A minibinder against a bacterial ABC transporter related protein

The binder covered a surface made of an exposed loop rich in proline and aromatic residues, an adjoining helix with a largely nonpolar face, a strand and a polar patch. The target was a bacterial ABC transporter related protein, possibly a single domain of it. All structures and binding effects described here were predicted by computation, and none was measured.

Target sequence: MQLQQLVLGYQQPLTNPINWRVAAGERWALIGPNGSGKSLLLKTLSGQLSPLGGNLVWSSGVRWVYLAQEHPRPSLWPLSGRDWLGAMGVQPATLPLIEHLVDRRLDQLSGGQWQLLRLASVLGSQAEVILLDEPSNHLDVQVRSQSLALLARLQPHQSLVMAGHDQDFIQASGALEYRMELLQHAS

Starting binder, 69 residues: MTEEEKRKYYYKEFSELAGELAKAGKDFTEEEKEVLKKFIKLYLSQDFTEKKAEELLKEFKELIKKKQQ

Predicted structure:
């Protein structure tokens, strides 16, 4: 994945043009203040938003998967954690950490259990690039530790780009840091 | 519409229909569950399109109509 003078924004540029390369197997954390464009970059990488300028270049055949910061839990759907993981091609037996959640309905999970299941569905996938938006946000200590354990199961060829403000989580993950910079307008 | 807005639109449509069935106290058939699982796969995938989402939504609506007959 390579960014060539990439400009982020909805209608007006939010960032200066970005030049960045993520090679296979690299693990990166986007850092910077709230409003610095971390989530906007992830949405642009995942095709949720179009860039305002520049180029986003993927190597041929690269598949990515994206964990959004918020996802409304499917309320009243008759689906289990097993059904959710199955949609992503993840077999629960390969992730013993979450196996106790898979036979529960999605709407019966706690917020932390739901987040752990979502993370497992993304990290257990066969995608070459994993994009995570605030994977540790609002998690208790136990769920946060379980989330780090899931991150540790990424294969050597899989790349990671995550956004977050939890410095202890980022440090424990061992990711390299990429600093986001806001577009200067009053400098 | 952004691709994000398109995904959210169809997620909302499926959730409203599923919620109405659940509030009416009716059990979901295996066919209805399979359409919901197909939608989850599409919604989370790199291959999402409005055309594919609309086709699944129409299928879900047809199954609901049969259930009400």
């Amino acid at each position: 994945m390579q960014l060539q003078q990439l400009v982020l924004g909805y209608q007006q540029p939010l960032t200066n043009p970005i030049n960045w390369r993520v090679a296979a197997g690299e693990r990166w954390a986007l850092i910077g203040p709230n409003g610095s464009g971390k989530s906007l970059l992830l949405k642009t990488l995942s095709g949720q938003l179009s860039p305002l300028g520049g180029n986003l270049v993927w190597s041929s055949g690269v598949r990515w998967v994206y964990l959004a910061q918020e996802h409304p839990r499917p309320s009243l759907w008759p689906l289990s954690g097993r059904d959710w993981l199955g949609a992503m091609g993840v077999q629960p037996a390969t992730l013993p950490l979450i196996e106790h959640l898979v036979d529960r309905r999605l709407d019966q999970l706690s917020g932390g259990q739901w987040q752990l299941l979502r993370l497992a569905s993304v990290l257990g996938s066969q995608a070459e690039v994993i994009l995570l938006d605030e994977p540790s946000n609002h998690l208790d200590v136990q769920v946060r530790s379980q989330s780090l354990a899931l991150l540790a199961r990424l294969q050597p060829h899989q790349s990671l780009v995550m956004a977050g403000h939890d410095q202890d989580f980022i440090q424990a993950s061992g990711a390299l840091e990429y600093r986001m910079e806001l577009l200067q307008h009053a400098s | 519409m952004t691709e994000e807005e398109k995904r959210k639109y169809y997620y909302k449509e499926f959730s409203e229909l599923a919620g109405e069935l659940a509030k009416a106290g009716k059990d979901f058939t295996e066919e209805e569950k399979e359409v919901l699982k197909k939608f989850i796969k599409l919604y989370l995938s790199q291959d999402f399109t409005e055309k594919k989402a609309e086709e699944l939504l129409k299928e879900f609506k047809e199954l609901i109509k049969k259930k009400q007959q």

The binder's first helix ran from the target's Lys43 and Gln48 to the loop spanning His71 to Leu79. Its second helix lay against that loop and the target helix bearing Asp83, Trp84, Ala87 and Met88, and its tail reached the strand at Arg63 and Trp64. Each step made substitutions in the baseline, the best binder up to that point, and was compared with it.

Ser45Thr and Gln46Asn, in the binder's tail, were predicted to strengthen binding. Ser45 had made no lasting contact, whereas threonine rested on the target's Val65. Asn46 kept glutamine's contacts with the target's Arg63 and Trp64 and added backbone hydrogen bonds involving Val62 and Trp64. The shorter amide may have fitted the strand more closely, though either substitution could have been responsible. Both entered the baseline.

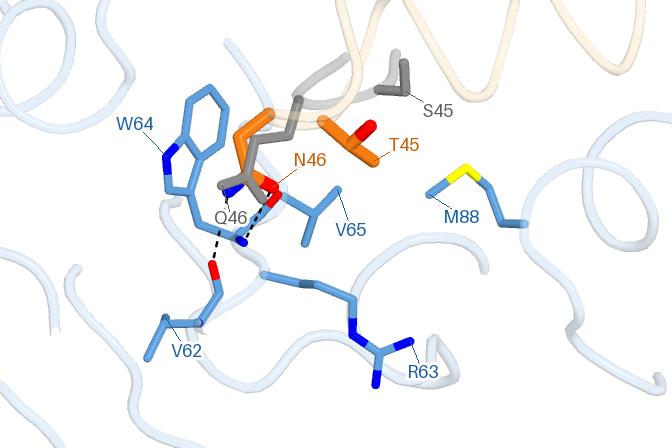
Gln46Asn and Ser45Thr beside the target's Val62, Arg63, Trp64 and Val65, with old side chains gray, new ones orange and target residues blue. Only one of the repeated predictions is pictured each time, with dashes for its possible hydrogen bonds; a bond that most other predictions lack is treated as absent in the text.

Glu3Arg with Lys41Asn left predicted binding about the same. In the first helix, Arg3 still touched the target's Gln48 and added a hydrogen bond to the Gly47 backbone. In the second, Asn41 stayed against the target's Met88 and bonded to the Ala87 backbone. Such exposed hydrogen bonds may merely have replaced bonds to water. Neither substitution was kept.

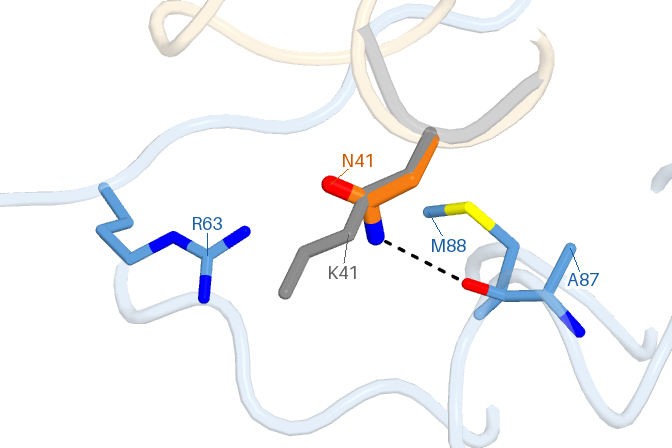
Lys41Asn near the target's Arg63, Ala87 and Met88.

Phe14Ile and Ser15Asp, in the first helix, made no appreciable difference to predicted binding. Isoleucine took over phenylalanine's contact with the target's Trp77. Ser15 had only grazed that ring, while aspartate hydrogen-bonded to it and to the side chain and backbone of the target's Ser75. The smaller residue at 14 may have offset those bonds. The baseline stayed unchanged.

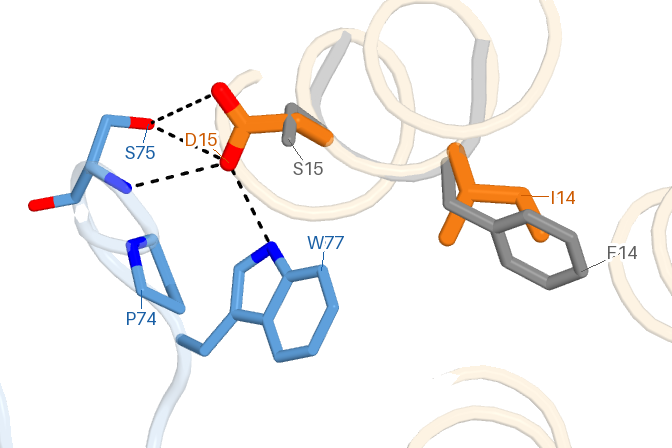
Ser15Asp and Phe14Ile beside the target's Pro74, Ser75 and Trp77.

Predicted binding was much weaker with Phe14Asn and Lys37Ala. Polar Asn14 lost the contact with the target's Trp77. Ala37, in the second helix, still touched the target's Ala87 but gave up lysine's salt bridge to Asp83. The binder's Lys33 paired with Asp83 instead, apparently without making up the loss. Either substitution could have been costly, and both were discarded.

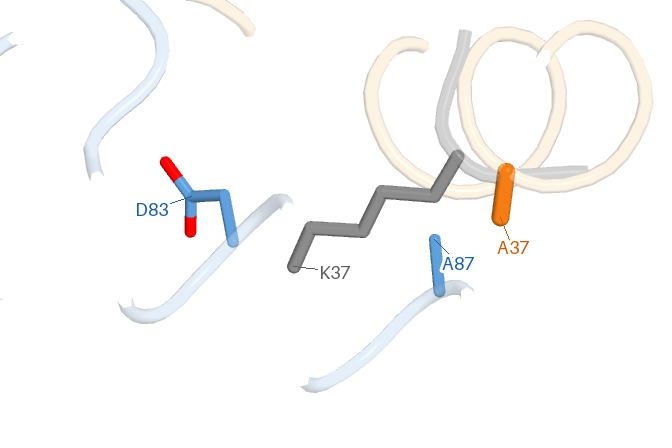
Lys37Ala opposite the target's Asp83 and Ala87.

Lys33Leu together with Lys37Tyr was predicted to weaken binding sharply. Lys33 had lain against the target's Leu79, which leucine scarcely reached. Tyr37 touched Leu79 and hydrogen-bonded to the target's Asp83, but the salt bridge was gone. Removing two positive charges near this carboxylate was a plausible cause, and the baseline kept both lysines.

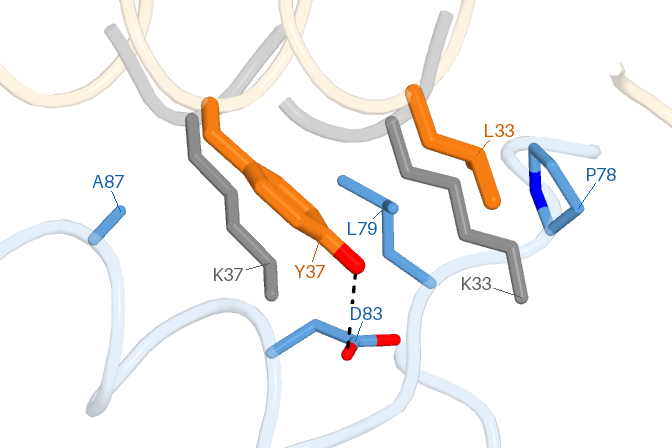
Lys37Tyr and Lys33Leu with the target's Pro78, Leu79, Asp83 and Ala87.

With Glu3Met and Phe28Met, predicted binding was essentially unchanged. Met3 met the target's Gln48 as glutamate had, and Met28, in the loop between the binder's helices, replaced phenylalanine against the target's Pro78. Neither contact seemed to depend on the original charge or ring. The pair was not adopted.

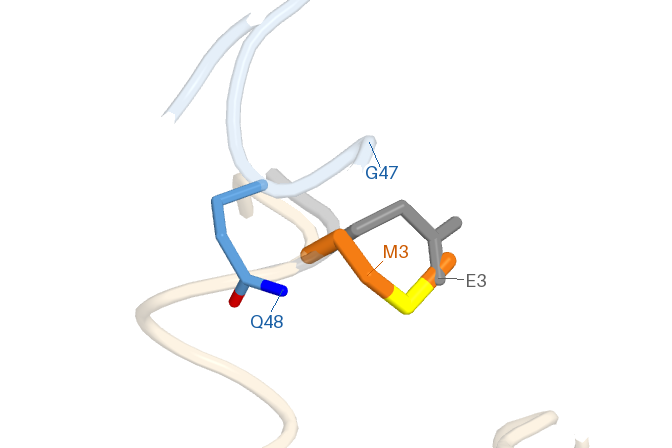
Glu3Met beside the target's Gly47 and Gln48.

Ala18Arg, Lys23Met and Lys33Ala were predicted to weaken binding. Arg18, in the first helix, kept alanine's contact with the target's Trp77, reached Pro78 and bonded to the Leu76 backbone. Met23 lost lysine's faint contact with Leu76, and Ala33 only brushed the target's Leu79. A long charged side chain may have suited this nonpolar spot poorly, but the lost lysines could also have mattered. All three were dropped.

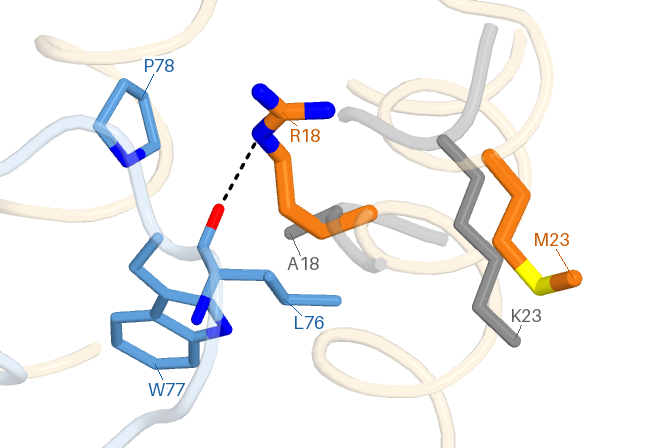
Ala18Arg and Lys23Met along the target's Leu76, Trp77 and Pro78.

Tyr11Met, Tyr43Lys and Leu44His had no clear effect on predicted binding. Met11, in the first helix, traded tyrosine's contacts with the target's His71 and Pro72 for Pro74 and Trp77, and the binder's new Lys43 largely let go of His71. His44, in the second helix, kept leucine's contact with the target's Met88 and its backbone bond to Tyr66, and added Trp84. Gains and losses may have cancelled, and the baseline stood.

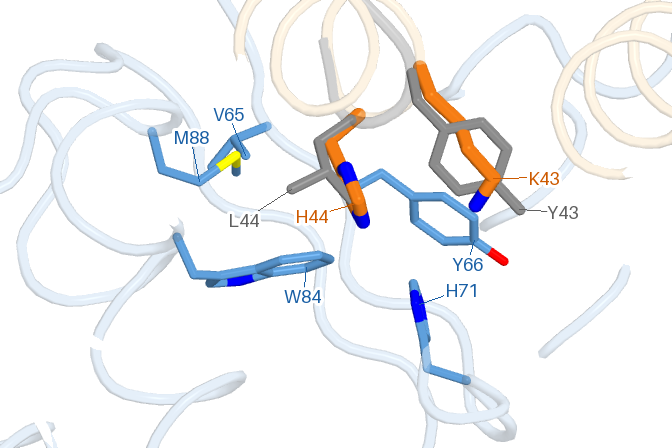
Leu44His and Tyr43Lys near the target's Tyr66, His71, Trp84 and Met88.

Predicted binding was stronger with Phe14Met, Ser15Asp and Leu44His. Met14 touched the target's Trp77 more lightly than phenylalanine had, Asp15 again bonded to Ser75 and Trp77, and His44 again reached Trp84. Aspartate and histidine had each appeared in a neutral step, so the gain may have come from combining them or from their different companions. All three were carried forward.

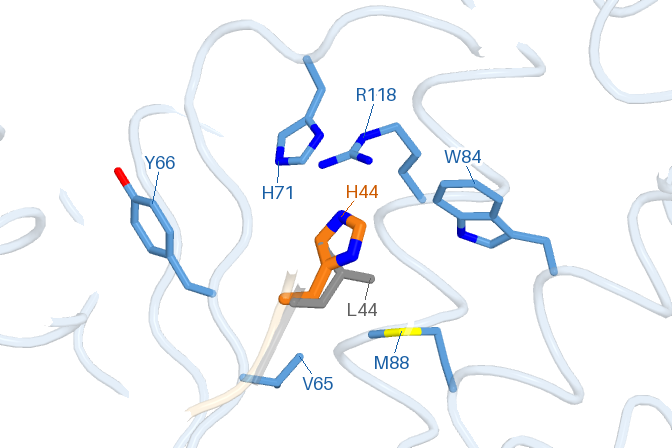
Leu44His among the target's Tyr66, His71, Trp84 and Met88.

Phe39Leu, Ile40Val and Asp47Glu left predicted binding where it was. Leu39 lost only a glancing contact with the target's Trp77, and the binder's residue 47 had no persistent partner in either form. Val40, in the second helix, preserved isoleucine's contacts with the target's Trp77, Trp84, Ala87 and Met88, suggesting that a slightly smaller branched side chain sufficed. None was retained.

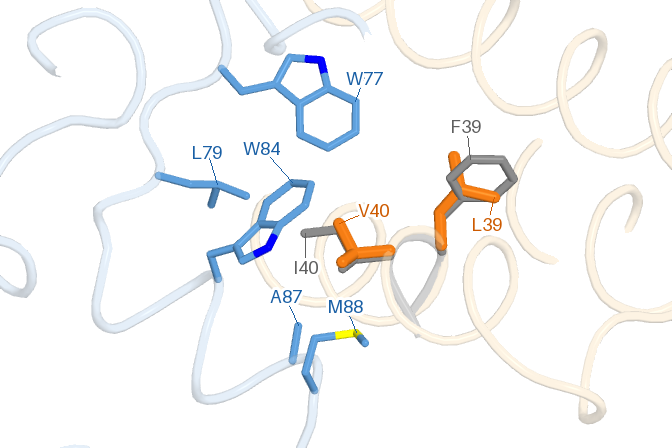
Ile40Val and Phe39Leu facing the target's Trp77, Trp84, Ala87 and Met88.

Asp15Val and Asp47Phe were predicted to weaken binding greatly. Val15 sat against the target's Pro74 and Trp77 but could not accept the side-chain hydrogen bonds that Ser75 and Trp77 had offered aspartate. Phe47 gained a contact with the target's Arg63. Losing the polar bonds seemed the likelier cause, although it was not tested alone. Both aspartates remained in the baseline.

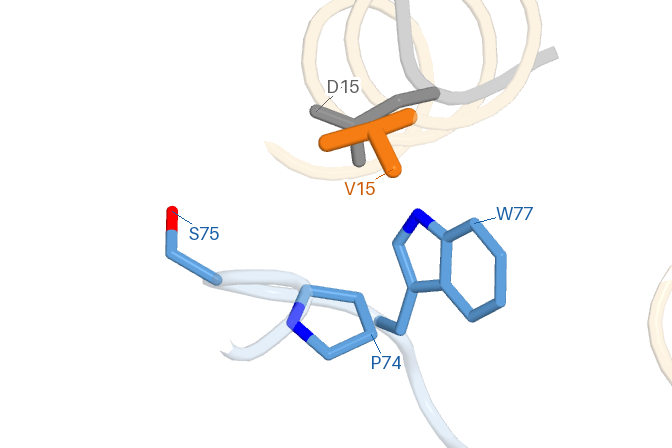
Asp15Val next to the target's Pro74, Ser75 and Trp77.

Tyr11Trp, Ala18Val and Lys41Tyr gave stronger predicted binding. Trp11 gave up tyrosine's hydrogen bond to the target's Pro72 backbone but spread across His71, Pro74, Trp77 and Trp84. Val18 kept alanine's contact with Trp77, and Tyr41 settled on the target's Met88, which lysine had hardly touched. Broader nonpolar contact probably helped, with no single substitution identifiable as the cause. The three joined the baseline.

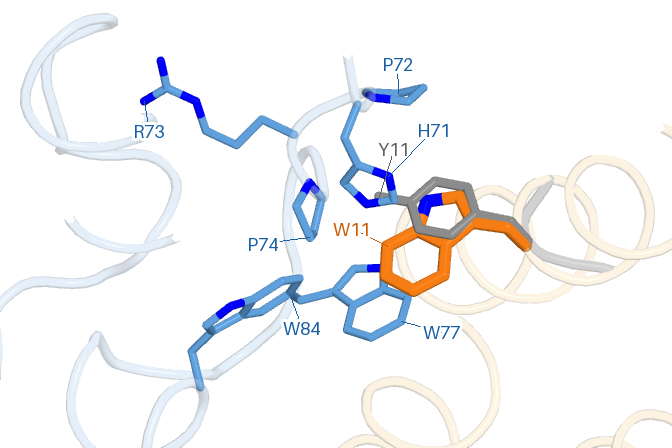
Tyr11Trp among the target's His71, Pro72, Pro74, Trp77 and Trp84.

Predicted binding became far weaker with Phe28Trp and Ile40Phe. Trp28 touched the target's Pro78 just as phenylalanine had. Phe40 kept the target's Trp84, Ala87 and Met88 but lost Trp77. A rigid ring may have been too bulky where isoleucine and valine had fitted, though the small change in contacts did not fully explain the drop. Both were rejected.

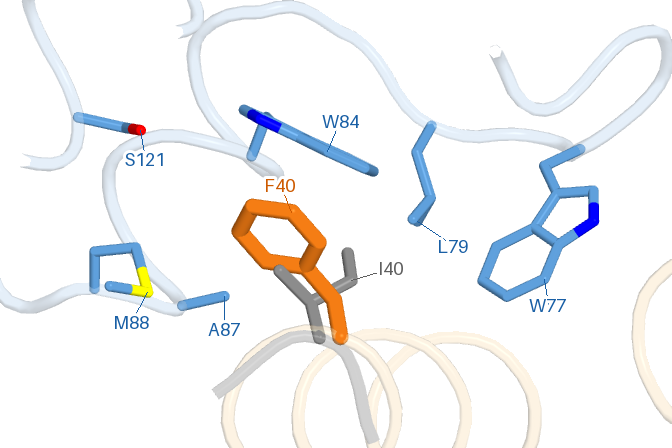
Ile40Phe against the target's Trp77, Trp84, Ala87 and Met88.

Glu3Asp, Arg7Lys and Tyr41Phe produced little change in predicted binding. Asp3 stayed on the target's Gln48, while Lys7, also in the first helix, lost arginine's hydrogen bond and contact with it. Phe41 held the target's Met88 and reached Arg63. The arginine's bond and the tyrosine's hydroxyl both appeared dispensable in this combination, which was not taken forward.

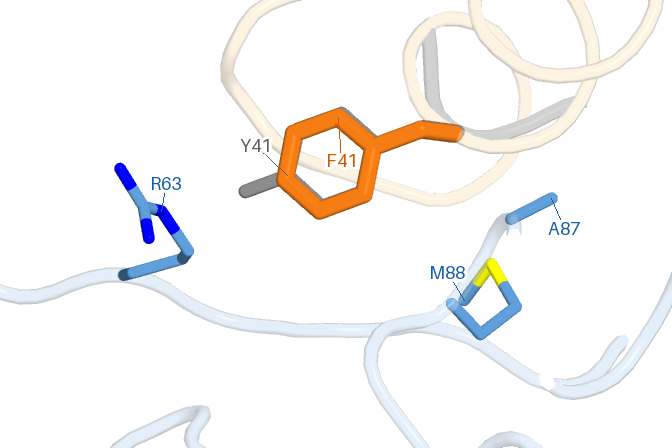
Tyr41Phe near the target's Arg63, Ala87 and Met88.

Asp15Leu, Lys37Trp and Thr45Lys were predicted to weaken binding severely. The binder could no longer be placed reliably on the target, so its new contacts were unknown. The substitutions removed the groups that had bonded to the target's Ser75, Trp77 and Asp83, and replaced a threonine lying loosely by Trp64 and Val65. Earlier losses involving binder positions 15 and 37 made those two the main suspects. None was kept.

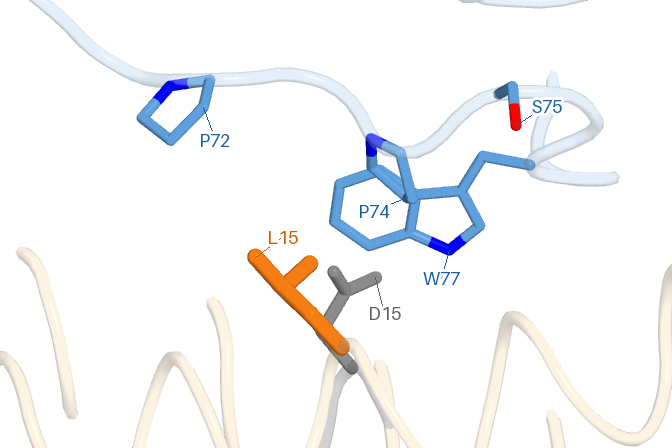
Asp15Leu with the target's Pro72, Pro74, Ser75 and Trp77.

The best design was the baseline reached with Tyr11Trp, Ala18Val and Lys41Tyr, which also carried Phe14Met, Ser15Asp, Leu44His, Ser45Thr and Gln46Asn. Its interface was modelled with confidence, and its predicted binding was far stronger than the starting binder's.

Final binder: MTEEEKRKYYWKEMDELVGELAKAGKDFTEEEKEVLKKFIYLYHTNDFTEKKAEELLKEFKELIKKKQQ

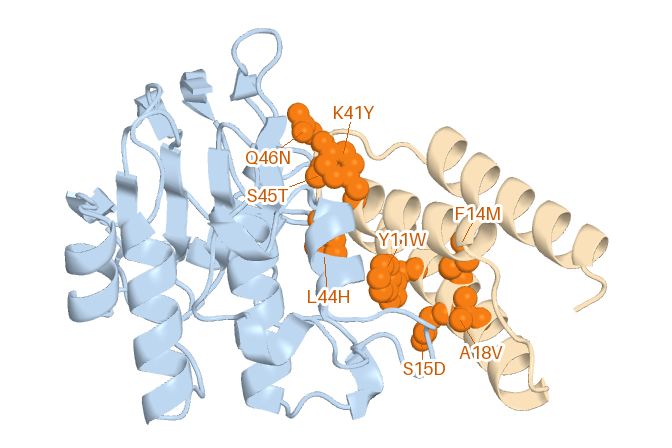
The final complex, with the target pale blue, the binder pale orange and side chains that differ from the start as orange spheres.

The predictions favored nonpolar cover over the target's Trp77, Trp84 and Met88, flanked by matched polar groups. On the binder, this meant tryptophan at 11, a hydrophobic residue at 14, a small nonpolar one at 18, isoleucine or valine at 40, an aromatic ring at 41 and histidine at 44. The favored polar partners were Asp15 for the target's Ser75 and Trp77, Lys37 for Asp83, and Asn46 for the strand backbone. Binder position 3 tolerated varied side chains.

Because substitutions always came in groups, the cautions were inferences too. The predictions argued against hydrophobic residues at binder position 15, replacing Lys37 or Lys33, asparagine at 14, arginine at 18, and larger rings at 28 and 40 together.